# Side-chain replacements in a nanobody against an Amycolatopsis STAS domain protein

The target is a STAS domain-containing protein from Amycolatopsis.

Target sequence: MSTFLESPPAKHHARTSPGRPPATGTASVRSPDPGGSLRLTVIRPDPATAVIEVGGELVAATAPRLAHLLGPRLTSALRTVVIDLSAVTSLDTIGLGVLVHAWHQAAVTGRALKLVTGPGGVKRALENAGLDTRA

Starting nanobody, numbered sequentially along the chain: EVQLVESGGGLVQPGGSLRLSCAASGFTFSDYNMAWFRQAPGKEREFVAESYDSEIIDYGASVVGRFTMSRDDSKNTVYLQMNSLRAEDTAVYYCAATPKNKEDYAEPYWGQGTLVTVSS

All structures and binding outcomes described here come from computation, and none has been measured.

## E55M/Y59E/T98L/K102D

The variant E55M/Y59E/T98L/K102D gives a large predicted loss against the starting design. Of the binder residues replaced, only Thr98 in CDR3 has a firm contact, resting against target Ala77. Tyr59 grazes target Arg44, Lys102 brushes target Thr75, Thr109 and Arg111, and Glu55 has no consistent partner. The variant cannot be placed reliably on the target, so the loss cannot be traced to any one replacement. The starting design remains the current lead.

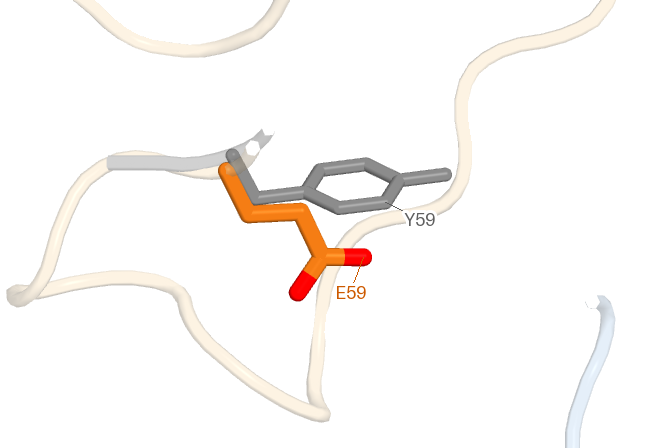
Y59E overlaid on the earlier pose, with the old side chain gray and the new one orange; target residues, blue in these close-ups, are too distant to appear here. Here and below, any dashes link polar atoms that lie close in one sampled model; only those that persist from model to model count as bonds in the text.

## T98E/Y105W

Computed binding goes down with T98E/Y105W. In the current lead, binder Thr98 and Tyr105 both lie against target Ala77, and the tyrosine also reaches target Arg79. The variant brings a charge and a larger ring to this patch at once. With no dependable model of the complex, their effects cannot be separated, and the pair is dropped.

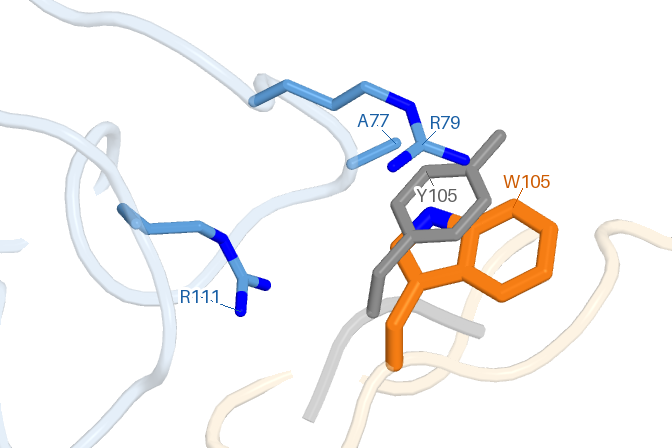
Y105W laid onto the earlier pose, beside target Ala77, Arg79 and Arg111.

## N33Y/T98E

Combining N33Y with T98E produces a large predicted loss. Binder Asn33, in CDR1, only skims target Thr75 and Ser76, next to the Ala77 that binder Thr98 covers. Enlarging both side chains may ask too much of this short target loop in the starting pose, but the variant's placement is too uncertain to show it. The current lead stands.

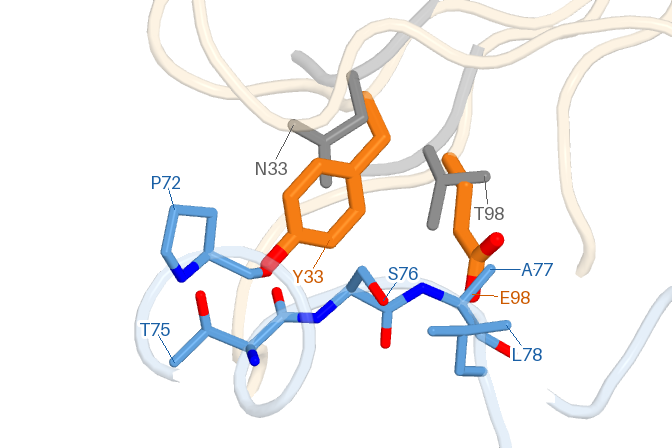
N33Y/T98E superimposed on the earlier pose, with target Pro72, Thr75, Ser76, Ala77 and Leu78.

## Y52F/Y59E/T98P/Y105F

With Y52F/Y59E/T98P/Y105F, computed binding falls. Binder Tyr52 in CDR2 hydrogen-bonds to target Arg44 while lying against Pro72, Arg73 and Ser76. Phenylalanine keeps the ring but lacks the hydroxyl, which is one plausible cost. The variant also removes the hydroxyl of binder Tyr105, constrains the CDR3 backbone with proline and adds a charge at 59. No reliable pose distinguishes these possibilities, and nothing is kept.

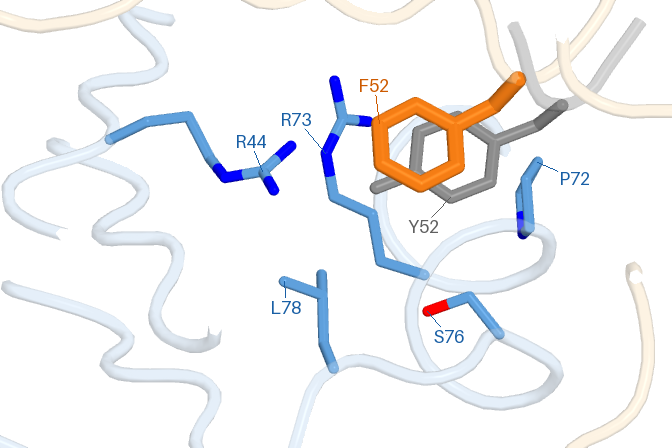
Y52F among target Arg44, Pro72, Arg73, Ser76 and Leu78.

## E55F/P99N

E55F/P99N sends computed binding sharply down and is set aside. The old contacts do not explain this: binder Glu55 has no stable partner, and Pro99 only brushes target Thr75. The proline may help to shape CDR3, or an exposed phenylalanine may suit CDR2 poorly, but there is no trustworthy structure of the variant complex to check either idea.

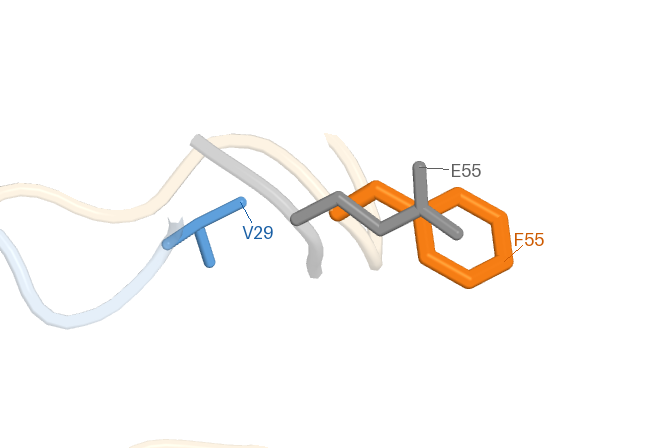
E55F near target Val29.

## D53N/E55K/I56N/N101Q

Predicted binding is essentially unchanged by D53N/E55K/I56N/N101Q. The nanobody shifts, and its position 56 trades isoleucine packing on target His68 for an asparagine hydrogen bond to target Arg73. Binder Gln101 keeps the main-chain pairing with target Thr75 but loses the additional hydrogen bond that Asn101 makes there. Binder Asn53 just reaches target Pro72, and Lys55 finds no steady partner. The gains and losses may simply cancel, and the starting design stays the current lead.

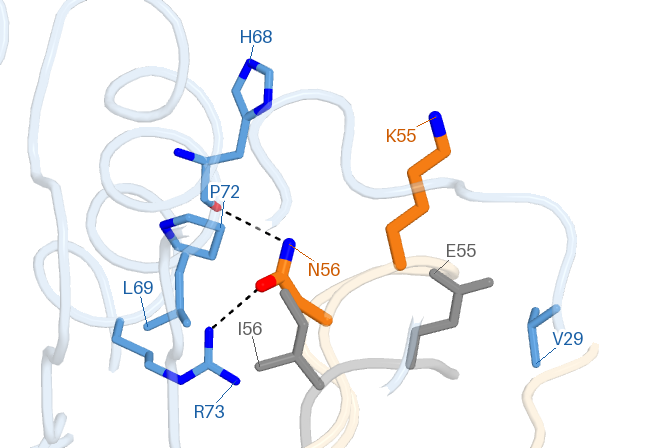
I56N and E55K with target Val29, His68, Leu69, Pro72 and Arg73.

## T98E

On its own, T98E gives a predicted loss. A small binder side chain that sits against target Ala77 becomes a longer, charged one, and the complex is no longer placed with confidence. A carboxylate at an interface needs hydrogen-bond donors to replace the water it sheds, and in this background it may not reach any. The replacement is not kept. It could account for the decline with T98E/Y105W, though N33Y/T98E falls further.

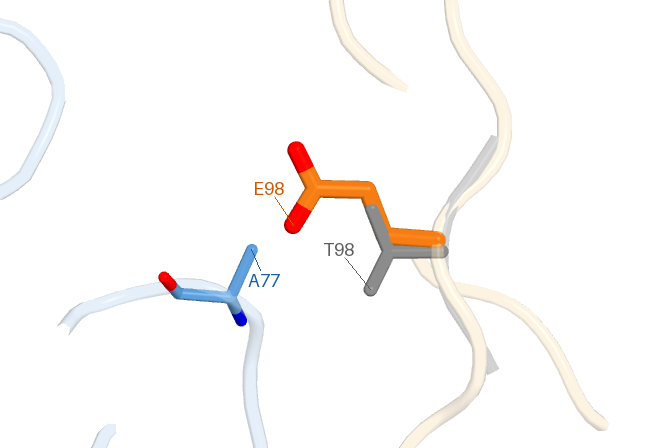
T98E laid onto the earlier pose, next to target Ala77.

## D58Y

A large predicted loss follows the single replacement D58Y. Binder Asp58 in CDR2 lies against target Arg44 and forms salt bridges with Arg44 and Arg73. Tyrosine removes the negative charge and puts a bulky ring in its place, and the variant finds no convincing pose. These target arginines appear to favor a compact acid, so the current lead keeps its aspartate.

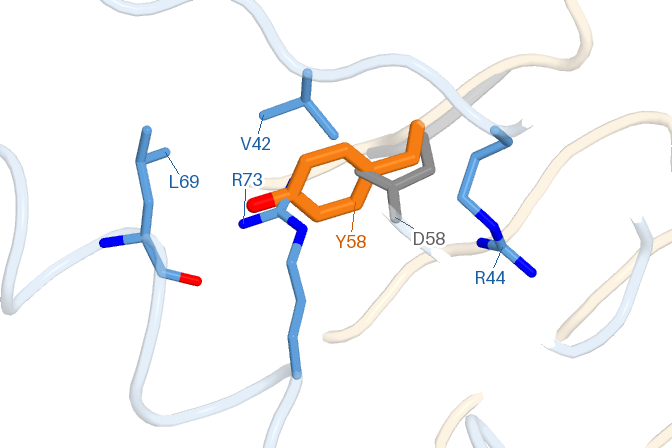
D58Y overlaid on the earlier pose, with target Val42, Arg44, Leu69 and Arg73.

## D58T/Y59K

Computed binding drops steeply with D58T/Y59K, which is also discarded. Threonine is close to aspartate in size but cannot form salt bridges with target Arg44 and Arg73. Lysine adds a positive charge where binder Tyr59 had been grazing Arg44. The pose is uncertain and the lysine may contribute, but taken with D58Y, the result suggests that the charge at binder position 58 matters.

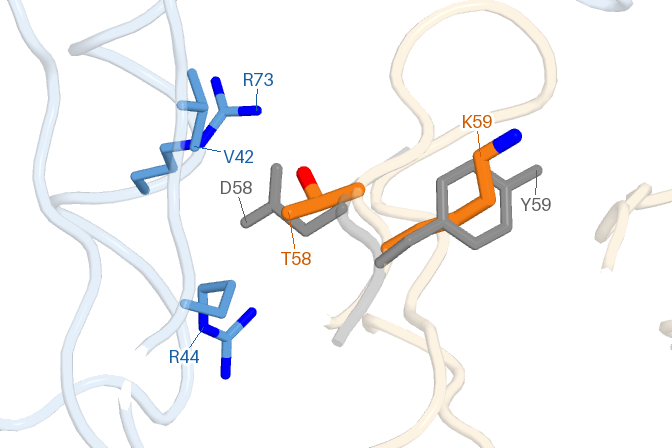
D58T/Y59K superimposed on the earlier pose, near target Val42, Arg44 and Arg73.

## N33Y/E55D/I56N/Y105W

The variant N33Y/E55D/I56N/Y105W gives a predicted gain and becomes the current lead. The pose shifts, and each new side chain finds a partner. Where binder Asn33 hardly reached the target, Tyr33 lies against Pro72 and Ser76 and hydrogen-bonds to Thr75. Binder Asp55 packs against target Arg30 and forms a salt bridge with it, while Asn56 again exchanges contact with target His68 for a hydrogen bond to Arg73. Binder Trp105 preserves the packing on target Ala77 and Arg79 and adds a hydrogen bond to the Ala77 backbone.

Aromatic side chains with a polar group plausibly suit this surface, where small residues leave the main chain accessible. No single replacement can take the credit, however, and three of the four have already appeared in variants that brought no predicted gain.

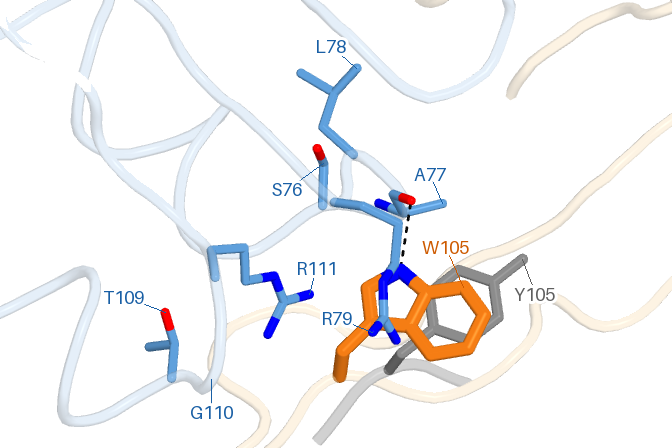
Y105W with target Ser76 through Arg79 and Thr109 through Arg111.

## Y52N

Y52N causes a large predicted loss against the current lead. Binder Tyr52 hydrogen-bonds to target Arg44 and covers Pro72 and Arg73. Asparagine can form hydrogen bonds too, but it probably lacks the reach and the flat surface to span these residues. No reliable pose emerges, and the tyrosine stays.

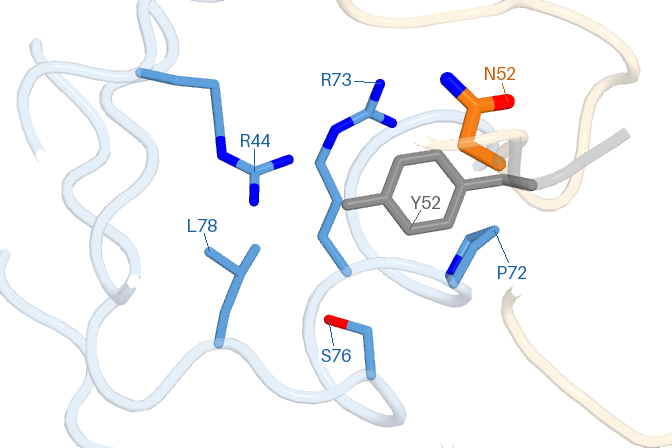
Y52N laid onto the earlier pose, among target Arg44, Pro72, Arg73, Ser76 and Leu78.

## N101S/E103Y

Computed binding goes up with N101S/E103Y, and both replacements join the current lead. Binder Asn101 had slipped to a marginal contact with target Thr75, and in the adjusted pose Ser101 restores the main-chain hydrogen bond. Binder Tyr103, much like the glutamate before it, only skims target Val108 and Thr109. Elsewhere, binder Asp104 gains a backbone hydrogen bond to target Arg111, while Asp55 stops packing against target Arg30. Because the new bonds involve backbone, the benefit probably comes from how CDR3 is seated.

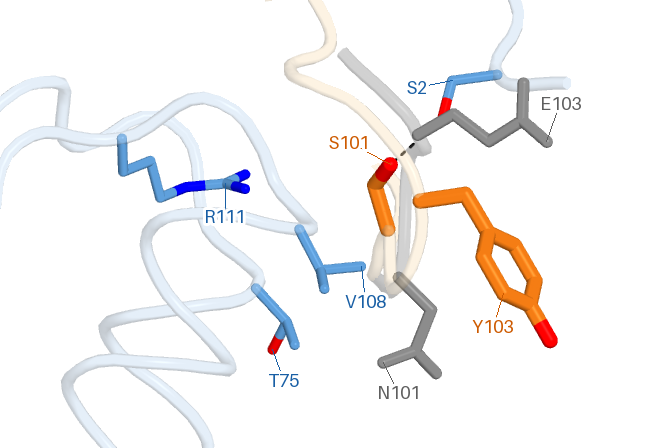
N101S/E103Y with target Ser2, Thr75, Val108 and Arg111, the old binder laid onto the new pose.

## Y33E/Y103F

For Y33E/Y103F the outcome is a large predicted loss, and neither replacement is kept. Binder Tyr33 had covered target Pro72, Thr75 and Ser76, with hydrogen bonds to Thr75 and the Pro72 backbone. Glu33 instead sits at target Ser76 and Ala77, bonding to the Ala77 backbone. As the nanobody moves, its Tyr52 leaves target Pro72 and its Ser101 loses the pairing with target Thr75, and new contacts elsewhere evidently do not compensate. Binder Phe103 remains peripheral, so position 33 is the likelier cause, though it is not tested alone.

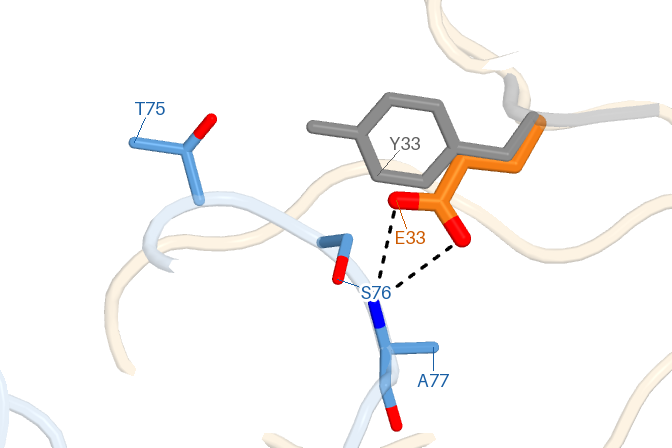
Y33E beside target Thr75, Ser76 and Ala77, with the old binder fitted to the new pose.

## T98Y

Computed binding goes far down with T98Y. Binder Thr98 in the current lead touches both Ser76 and Ala77 of the target, whereas tyrosine keeps only Ala77. The pose changes and neighboring contacts suffer: binder Tyr33 no longer packs against target Thr75, Trp105 loses its bond to the target's Ala77 backbone, and Pro108 lifts off that alanine. The ring seems too bulky for this spot, and the variant is dropped.

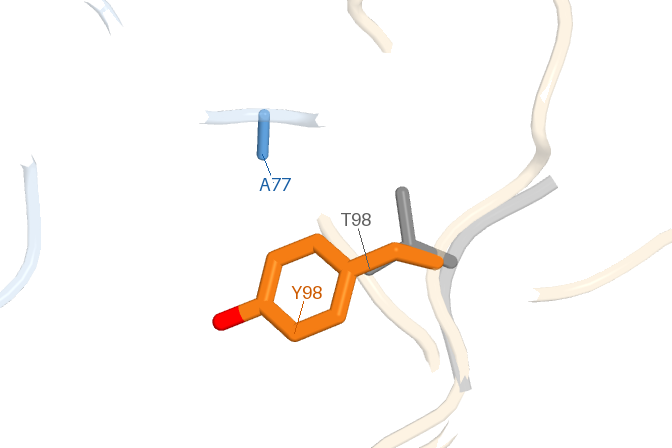
T98Y at target Ala77, with the old binder overlaid on the new pose.

## Y33N/N56I/S101N/W105Y

Y33N/N56I/S101N/W105Y returns four positions to their starting residues, with a large predicted loss. Binder Asn33 merely grazes target Ser76, and Tyr105 only brushes target Arg79, so most of the contact made by Tyr33 and Trp105 disappears. Binder Ile56 rests on target His68 and Pro72 but gives up hydrogen bonds to the His68 backbone and Arg73. Binder Asn101 keeps the pairing with target Thr75 and even adds a hydrogen bond, yet Asp104 loses its bond to target Arg111. The result supports the current lead's four residues as a group, and they stay.

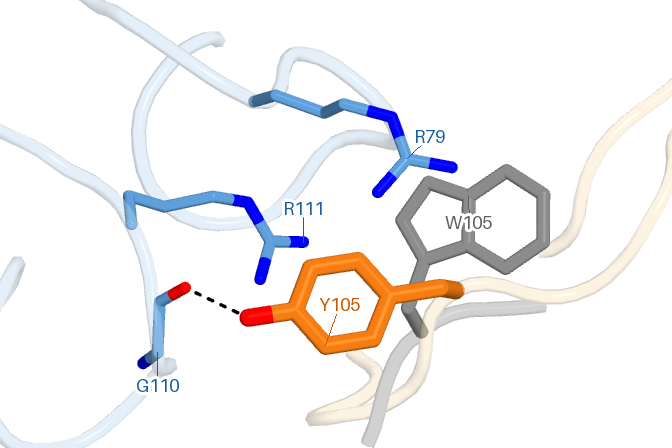
W105Y near target Arg79, Gly110 and Arg111, the old binder laid onto the new pose.

## Y103N

Y103N leaves computed binding about level. Although the pose shifts, either binder side chain makes only glancing contact with target Val108 and Thr109. The ring therefore seems dispensable, which suggests that the predicted gain from N101S/E103Y owes more to the serine or to removal of the glutamate. The current lead retains Tyr103.

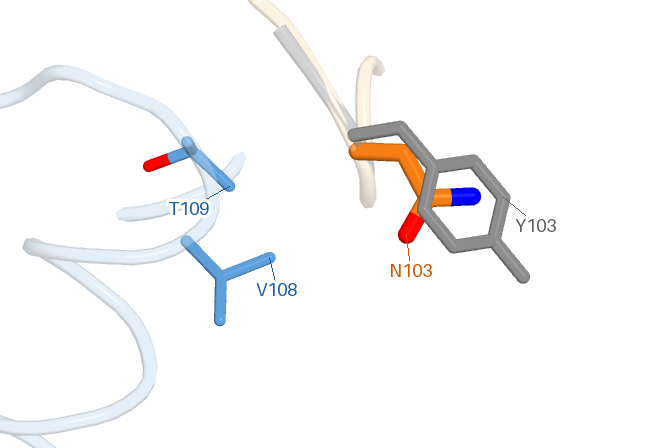
Y103N beside target Val108 and Thr109.

## S101N/K102P/Y103E/A106V

The CDR3 variant S101N/K102P/Y103E/A106V shows a large predicted loss. Binder Pro102 settles against target Thr75 and Thr109 more closely than the lysine did, but Asn101, Glu103 and Val106 have no lasting contact. The main-chain pairing with target Thr75 is gone, as are binder Tyr33's packing on that threonine and binder Asp104's bond to target Arg111. Proline may hold the loop in a less suitable shape, although the variant also undoes N101S/E103Y. The current lead is unchanged.

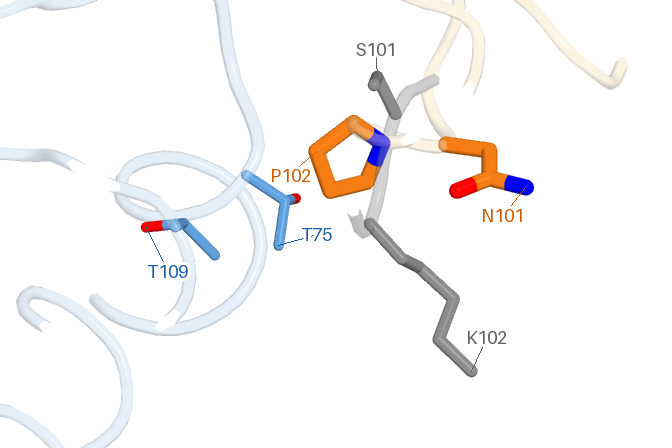
K102P and S101N with target Thr75 and Thr109, the old binder superimposed on the new pose.

## T98E

Made in the current lead, T98E brings a predicted gain and is kept. Binder Glu98 gives up threonine's contact with target Ser76 but still lies against Ala77, and it now hydrogen-bonds to that residue's backbone. As the pose adjusts, binder Ser101 gains a backbone hydrogen bond to target Arg111, and binder Trp105 pairs main chain to main chain with target Thr109. Binder Tyr33 loses its bond to the target's Pro72 backbone.

The same replacement lowers computed binding in the starting design. Presumably the intervening replacements seat the nanobody so that the carboxylate can reach a backbone donor.

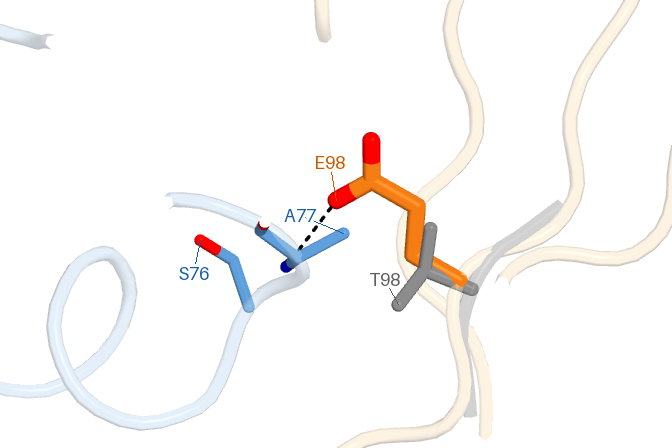
T98E beside target Ser76 and Ala77.

## The final design: N33Y/E55D/I56N/T98E/N101S/E103Y/Y105W

This last variant is the best design overall, with a large predicted gain over the start and a confidently modelled interface.

Final sequence: EVQLVESGGGLVQPGGSLRLSCAASGFTFSDYYMAWFRQAPGKEREFVAESYDSDNIDYGASVVGRFTMSRDDSKNTVYLQMNSLRAEDTAVYYCAAEPKSKYDWAEPYWGQGTLVTVSS

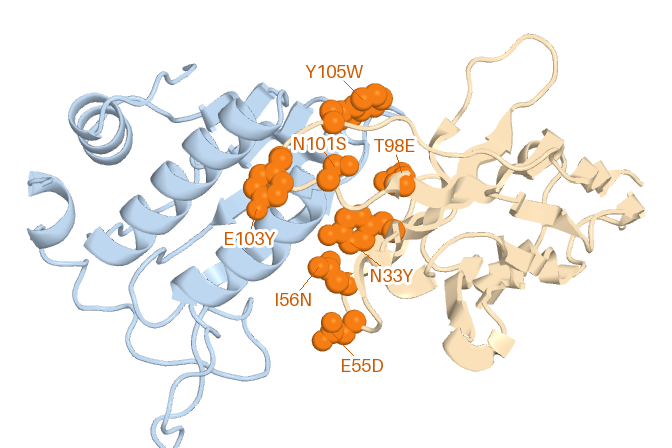
The whole final complex, with the target pale blue, the binder pale orange and the side chains that differ from the start shown as orange spheres.

## What this target wants from a binder

Facing target Arg44 and Arg73, the predictions favor an acidic, hydrogen-bonding CDR2. Binder Asp58 forms salt bridges with both arginines, supported by Glu50 at Arg44 and Asn56 at Arg73, while Tyr52 supplies both a ring and a hydroxyl. The binder's framework residues Phe37 and Phe47, never varied here, rest on target Pro47 and Arg44 respectively.

Along the target's Pro72 to Arg79 stretch, the predictions favor aromatics that can also hydrogen-bond, as binder Tyr33 and Trp105 do. They also favor a CDR3 whose backbone, at Ser101, Asp104 and Trp105, can reach target Thr75, Thr109 and Arg111. Binder position 103 accepts tyrosine or asparagine about equally. Glutamate at 98 is favored only with the other replacements in place, so a replacement that fails in one background can merit another try after the pose moves.

The predictions argue against removing the binder's acid at 58, shrinking the ring at 52 to a short amide, or putting a bulky ring at 98. They also disfavor combinations that give up Tyr33 or pull the CDR3 backbone away from target Thr75.